# Substitutions at a nanobody interface with a Patescibacteria hydrolase

The target was an alpha/beta fold family hydrolase from the Patescibacteria group, possibly a single domain of it: MKNAIILHGTSCNPNSFWQPSIKVFLEKKGYTVWVPALPDTDKPDLKKYLPLVLRRGQFNKDTVLIGHSSGSPLVLSILENINTTIHKAILIAGYTKTKNKDDNPLILQKQYNWKKI

The starting binder was a 118-residue nanobody (VHH): QWQLVESGGGLVQAGGSLRLSCTASGFTVSLLLTGWYRQTAGNEREWVAFITPKGNTFYADSVKGRFTISRDNAKNTVYLQMNSLKPEDTAVYYCAALDPQKGTDYHWGQGTPVTVSS

Structure prediction before any mutation:
């Protein structure tokens, strides 16, 4: 089954920006699209988001993951925690570190296992 | 056939500890998303904790810092160490397993009751 998961960014919801348009496009291509409403969007938190997506999502060889802004590091964390190579990961305005060393965003891991991603 | 068997529930005083065990047969726990849910009468099952195939652990906010999930692959068993228990932790605790590739097809244990008295 072809499925896509779209992960929105900070202070966003499933209807922000381009997410509704890309959802319709993928559905017309035969994808089942899930755009989760992530909690506490003003303070994205990996410890809250990752378990929600992992326990509710489907990740197989046909899966497309799309992340925007703070949703992009979440895609990376998902990939590190699944055993399956998905079809494609798309990271839009993504980041894995912050320029301000006093800023420790809860969405970022301290290190990523790039061999698993 | 997949089977999950919980044990270790019981009655405990507030502030006390319990360790729940979940032993699997018919599949290997280290290949699946495994963890614990709990349920009070008249309510939906509430997620408590899980451990990923890669060994990473995650907790609901209500239990973070008090509960620890772990896995013994040689015994095909997942544990939940519950410390600093509160009366609101009273529930039936269920072991659960999920294959992320297949989506939300959860496999459940029978449940083990935990009662925390004040």
């Amino acid at each position: 089954m072809k499925n896509a998961i779209i992960l929105h960014g900070t202070s966003c919801n499933p209807n922000s920006f381009w997410q509704p348009s890309i959802k319709v496009f993928l559905e017309k291509k035969g994808y089942t699209v899930w755009v989760p409403a992530l909690p506490d969007t003003d303070k994205p938190d990996l410890k809250k988001y990752l378990p929600l997506v992992l326990r509710r999502g489907q990740f197989n060889k046909d899966t497309v993951l799309i992340g925007h802004s703070s949703g992009s590091p979440l895609v990376l964390s998902i990939l590190e925690n699944i055993n399956t190579t998905i079809h494609k990961a798309i990271l839009i305005a993504g980041y894995t570190k912050t320029k301000n060393k006093d800023d420790n965003p809860l969405i970022l891991q301290k290190q990523y296992n790039w061999k698993k991603i | 056939q997949w089977q999950l068997v919980e044990s270790g529930g019981g009655l405990v005083q507030a502030g006390g500890s319990l360790r729940l065990s979940c032993t699997a047969s018919g599949f290997t726990v280290s290949l699946l998303l495994t963890g614990w849910y709990r349920q009070t009468a008249g309510n939906e099952r509430e997620w408590v904790a899980f451990i990923t195939p890669k060994g990473n652990t995650f907790y609901a906010d209500s239990v973070k810092g008090r509960f620890t999930i772990s896995r013994d692959n040689a015994k095909n068993t997942v544990y939940l160490q519950m410390n600093s228990l509160k009366p609101e932790d009273t529930a039936v605790y269920y072991c659960a397993a999920l294959d992320p590739q297949k989506g939300t097809d959860y496999h459940w244990g029978q449940g083990t009751p935990v009662t925390v008295s004040s």

The site comprised a helical stretch of the target bearing L50, P51, L54, R55 and R56, the following loop from G57 to N60, and a second helix end and loop from L79 to T84. Binder CDR2 reached both helices, framework W47 rested on target P51 and R55, and CDR3 lay along the first loop. Residues are numbered sequentially along each chain, not by an antibody scheme.

Nothing was measured experimentally; all structures and binding effects are computational predictions. Each round modified the best design so far, the incumbent, and was compared with it.

## CDR contacts around target L54 and R55

Round 1 introduced P100Q in CDR3, where the proline formed a backbone hydrogen bond with the backbone of target F59. The result was a large predicted gain, and the variant became the incumbent. Q100 kept that bond and added one to the backbone of target L54. Binder K54 and Q101 gained bonds to target I82 and N60, respectively, while binder T52 lost its bond to target N81. The glutamine amide probably satisfied a main-chain group that proline could not.

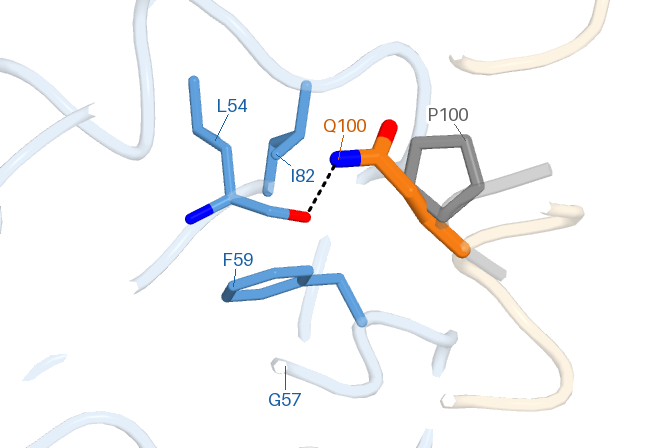
P100Q beside target L54, G57, F59 and I82, with the old side chain in gray, the new one in orange and target residues in blue. Throughout, dashed lines are the polar contacts of just the one model drawn; the text follows the consensus of the predictions, so the two can differ.

Round 2 combined K54S/Q100I. Binder K54 had hydrogen-bonded to the backbone of target E80 and I82, and Q100 to that of target L54 and F59. Predicted binding was greatly reduced. S54 bonded to target N81 instead, while I100 packed against target F59 and I82, keeping the F59 bond but not the L54 bond. Hydrophobic contact apparently did not replace the lost polar contacts, although the two substitutions could not be separated.

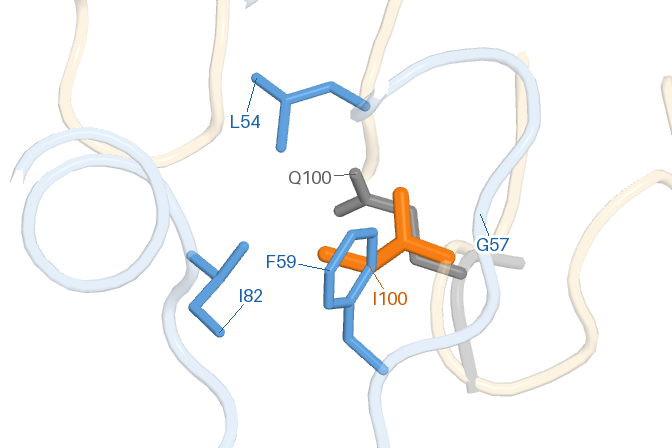
Q100I with target L54, G57, F59 and I82.

In round 3, L33R replaced a CDR1 leucine lying against target R55. The variant ranked lower. R33 contacted target L54 and R55 and bonded to the L54 backbone, but binder L98 lost its packing on R55 and the contacts of binder Q101 were rearranged. A long, positive side chain beside a target arginine may have disturbed more than it contributed.

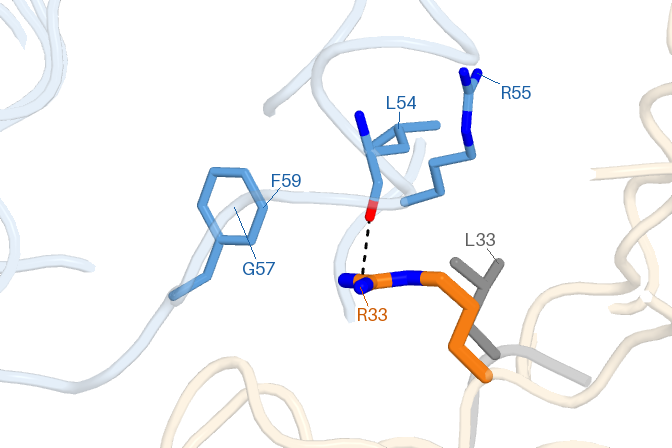
L33R with target L54, R55, G57 and F59.

Round 4 tested T104P at a CDR3 threonine that only grazed target R56. The substitution was predicted to be neutral and was not retained. P104 packed against R56, and binder Y106 against target R55, suggesting that extra contact at this edge was worth little.

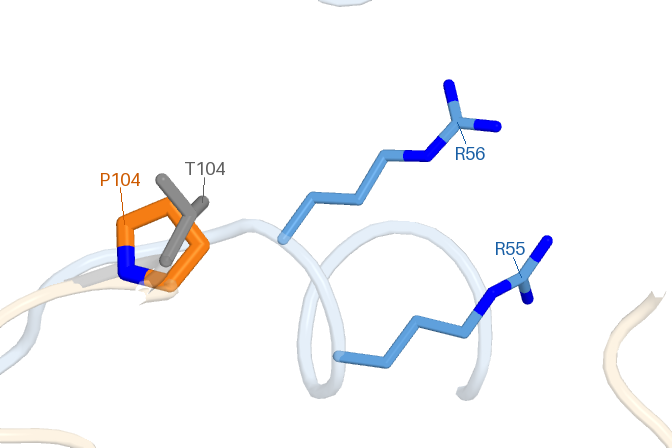
T104P beside target R55 and R56.

Round 5 made F50V in CDR2, shrinking a side chain that rested on target R55. Predicted binding was unchanged, and the incumbent stayed. Valine still reached R55, although binder K54 lost its bond to target I82. A smaller hydrophobic group seemed sufficient here.

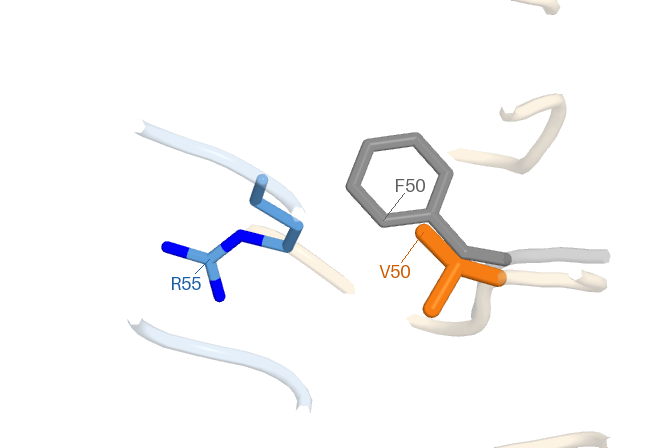
F50V next to target R55.

## CDR2, the CDR3 tip and the target loops

Round 6 examined K54Y, replacing the CDR2 lysine that bonded to the backbone of target E80 and I82. Predicted affinity decreased. Tyrosine lay against target N81 and N83 without those bonds, and binder Q101 lost its backbone bond to target Q58. A flexible amine probably suits the exposed carbonyls at a helix end better than an aromatic ring does.

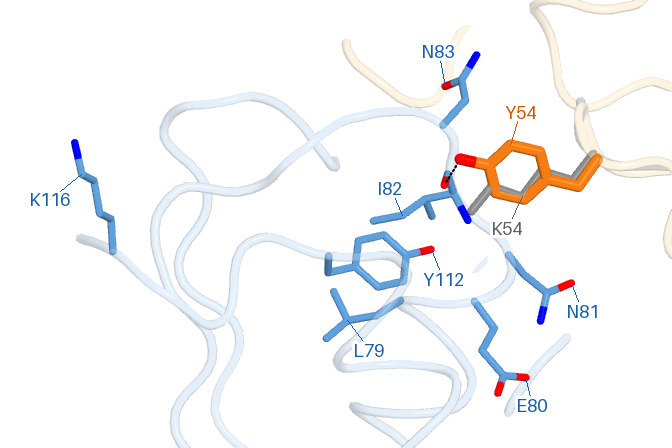
K54Y among target L79, E80, N81, I82 and N83.

Round 7 paired T52I/K102E. T52 in CDR2 had made marginal contact with target L54 and N81, as had K102 in CDR3 with target Q58. A large predicted loss followed. The binder shifted, with I52 against target N81 and E102 lacking a stable partner; binder L33 and F50 left target R55, and binder P53 left target N83. This round alone could not show which substitution was responsible.

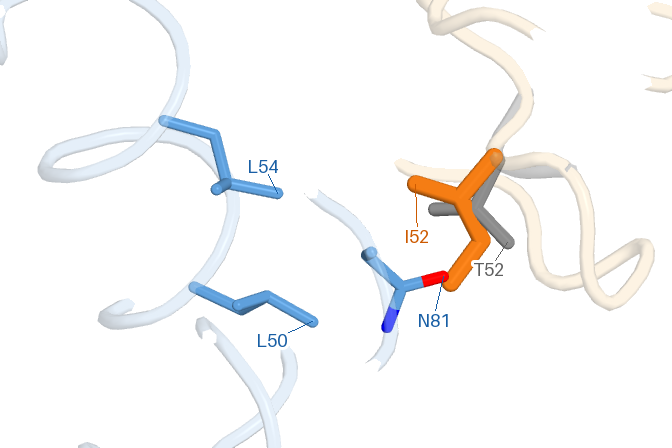
T52I with target L50, L54 and N81, the old binder superimposed on the new pose.

In round 8, P53E/T104D placed acidic residues where binder P53 met target N83 and binder T104 brushed target R56. The variant ranked about level with the incumbent and was set aside. E53 still packed against N83, D104 made no persistent contact, and binder Q101 gained a bond to target T84. No salt bridge to R56 appeared, perhaps because the aspartate remained solvated.

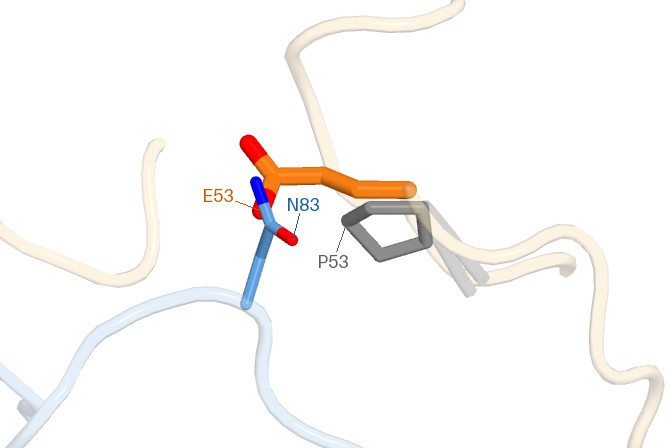
P53E beside target N83.

Round 9 introduced F58N/Q100F. Binder F58 in CDR2 had covered target L50, P51 and L54, while Q100 bonded to the backbone of target L54 and F59. Predicted affinity decreased sharply, and the binder could not be placed reliably, so no new contacts could be assigned. Removing hydrophobic cover from the helix, replacing the amide with a bulky ring, or both could have been responsible.

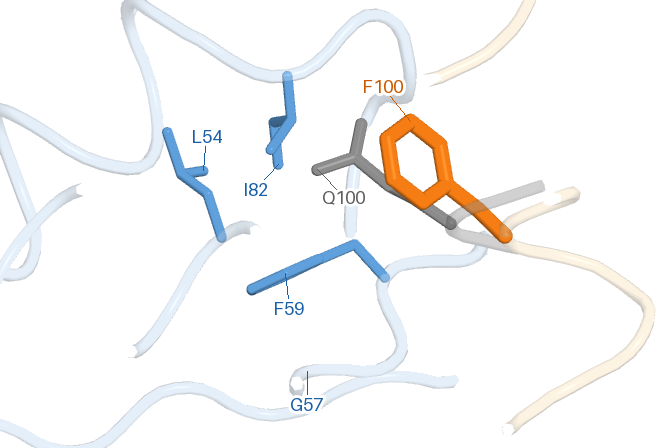
Q100F with target L54, G57, F59 and I82, the variant superimposed on the earlier design's pose.

Round 10 made Q100A alone, truncating the side chain that reached the backbone of target L54. This was predicted to be strongly deleterious, and again no dependable binding geometry emerged. Because alanine also lacks proline's ring, the gain in round 1 probably came from glutamine itself and not merely from freeing the loop.

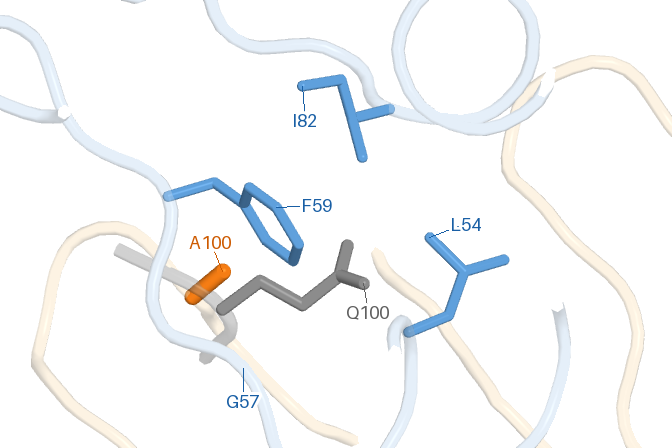
Q100A with target L54, G57, F59 and I82.

Round 11 tested T52I by itself, at the threonine lightly touching target L54 and N81. Predicted binding was improved, and the substitution was carried forward. I52 packed against N81 and binder L33 gained contact with target L54, although binder Q101 lost its backbone bond to target Q58. The larger side chain plausibly filled a loosely packed space. By inference, the loss in round 7 arose from K102E, alone or in combination.

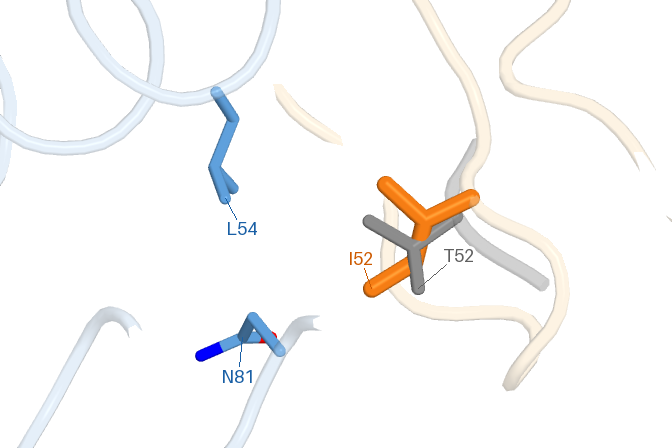
T52I beside target L54 and N81.

In round 12, K102Q removed the charge from the lysine that skimmed target Q58. The variant ranked far lower. Q102 had no lasting contact and the pose moved: CDR3 found new hydrogen bonds, but binder L33, K54 and F58 lost contacts with target R55, E80 and L54, respectively. Both variants lacking K102 had shifted, suggesting a role for its charge or its effect on loop shape, but its direct contacts did not explain the loss.

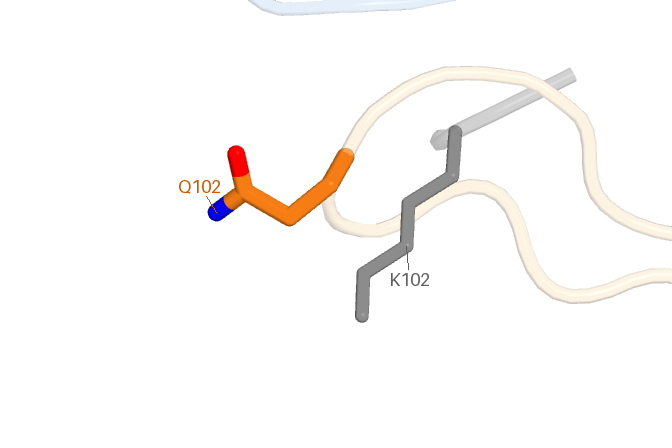
K102Q, with the old binder superimposed on the new pose and no target residue near enough to draw.

## CDR1 and CDR3 near the target R55–N60 segment

Round 13 combined L31N/L98R. L31 in CDR1 had no stable target contact, whereas L98 in CDR3 packed against target R55. The pair produced a predicted gain and became the incumbent. N31 also lacked a target partner, while R98 bonded to the backbone of target L54, R55 and G57 and lay against target R56. Arginine can cap the carbonyls at a helix end, which offered a possible explanation, but neither substitution had been isolated.

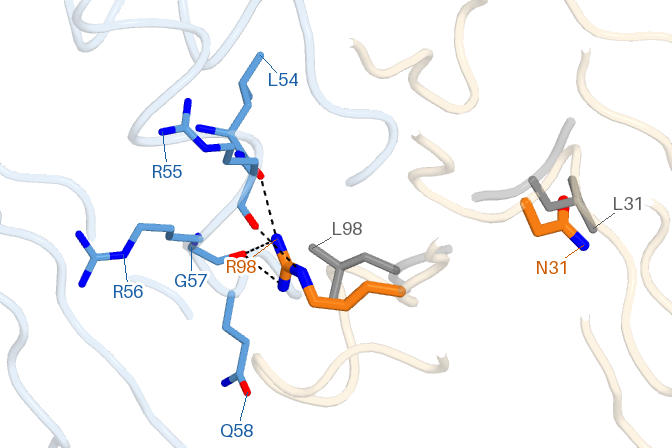
L31N/L98R with target L54, R55, R56, G57 and Q58.

Round 14 made Q101E in CDR3. The glutamine had packed against target N60 and T84, bonding to T84 and, through its own backbone, to N60. Predicted affinity was essentially unchanged, and Q101 was kept. Glutamate preserved all these contacts, so the position appeared to tolerate a negative charge.

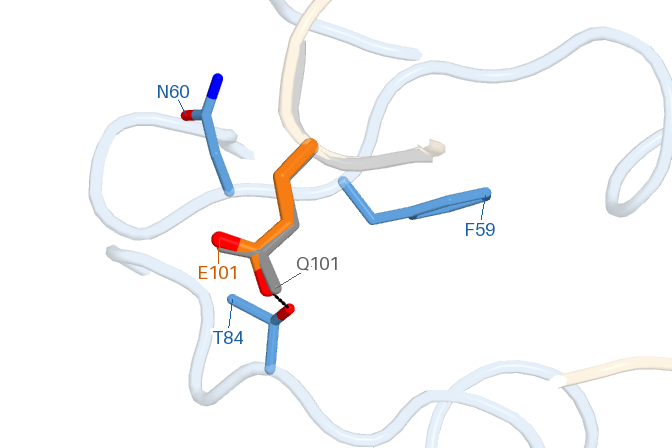
Q101E with target F59, N60 and T84.

Round 15 applied the reversion R98L, removing the arginine bonded to the backbone of target L54, R55 and G57 while retaining binder N31. It was predicted to be neutral, so R98 remained. Leucine only grazed those residues, but binder L33 regained target L54 and binder T104 packed against target G57 and Q58. This packing may have compensated, or L31N may have contributed indirectly. The gain in round 13 therefore could not be credited to the arginine's hydrogen bonds alone.

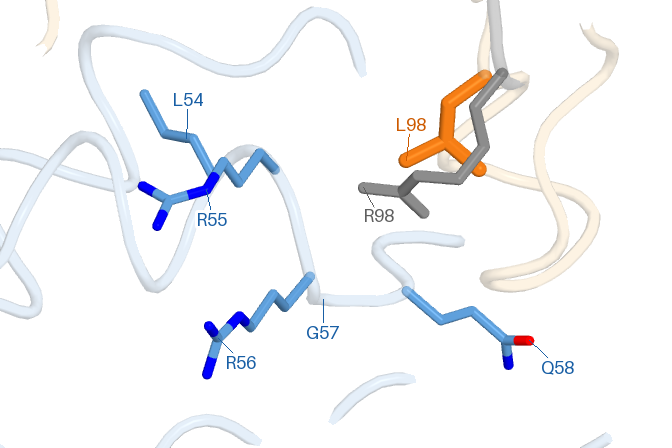
R98L with target L54, R55, R56, G57 and Q58.

In round 16, Q101T shortened the side chain contacting target N60 and T84. The variant ranked about the same and was not adopted. T101 retained only the backbone bond to N60, which suggested that the main chain mattered more here than the side chain.

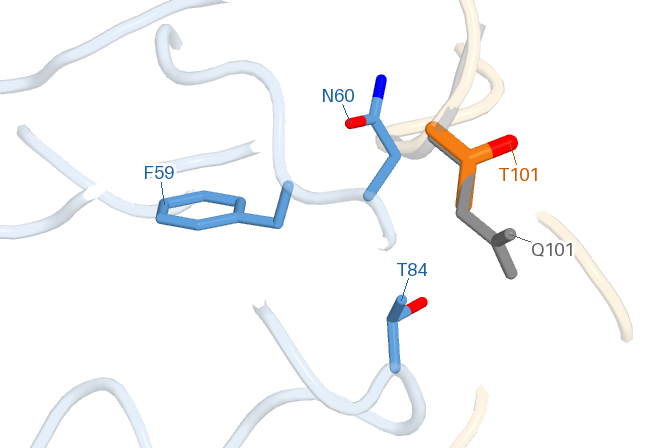
Q101T with target F59, N60 and T84.

Round 17 tested G103P at a CDR3 glycine whose backbone bonded to target Q58. There was neither a predicted gain nor a loss, and glycine stayed. Proline, which has no backbone NH, packed against Q58 instead. Binder Q101 and T104 gained bonds to target Q58 and R56, respectively, while Q101 left target T84 and binder R98 lost its packing on R56. These changes may have cancelled out.

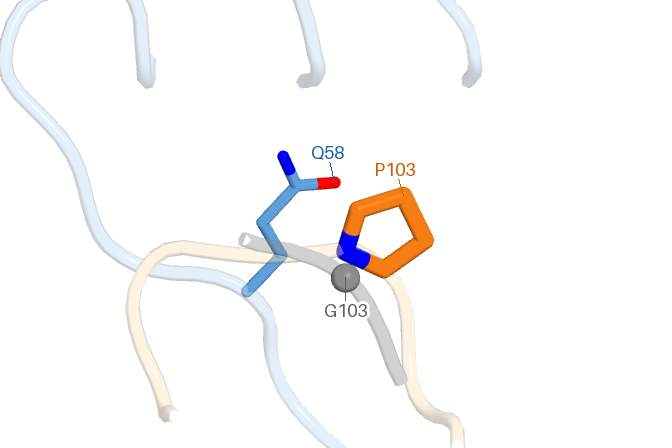
G103P beside target Q58.

## The interface as a whole

The best design came from round 13 and carried L31N/T52I/L98R/P100Q. It ranked far higher than the start, with a confidently predicted interface.

Its sequence was: QWQLVESGGGLVQAGGSLRLSCTASGFTVSNLLTGWYRQTAGNEREWVAFIIPKGNTFYADSVKGRFTISRDNAKNTVYLQMNSLKPEDTAVYYCAARDQQKGTDYHWGQGTPVTVSS

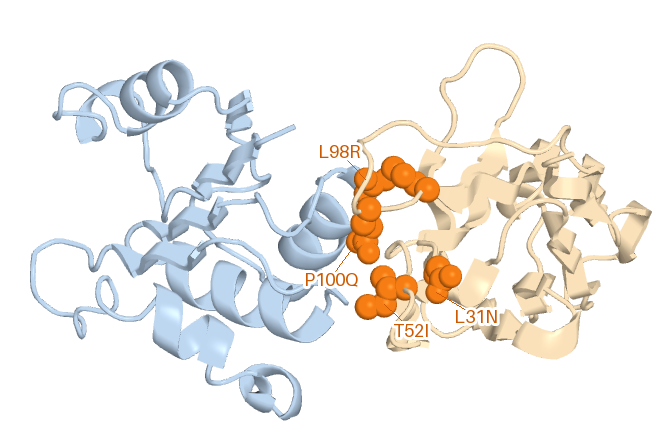
The final complex, with the target in pale blue, the binder in pale orange and side chains differing from the start as orange spheres.

The predictions favored a binder that offered hydrogen bonds to the target's exposed backbone at its helix ends. Glutamine at binder position 100, engaging target L54 and F59, had the clearest support, and lysine was preferred at binder position 54, facing target E80 and I82. Hydrophobic packing surrounded these bonds: isoleucine at 52 against target N81, leucine at 33 and either phenylalanine or valine at 50 against target R55. Binder F58 covered the helix, although it was never changed alone. Lysine was favored at 102 despite its scant contact, and N31 with R98 was favored as a pair, though leucine served about as well at 98.

Binder positions 53, 101, 103 and 104 tolerated the substitutions tried without predicted benefit. The predictions argued against replacing binder Q100 with a nonpolar residue, neutralizing or reversing the charge of K102, or placing tyrosine at 54 or arginine at 33.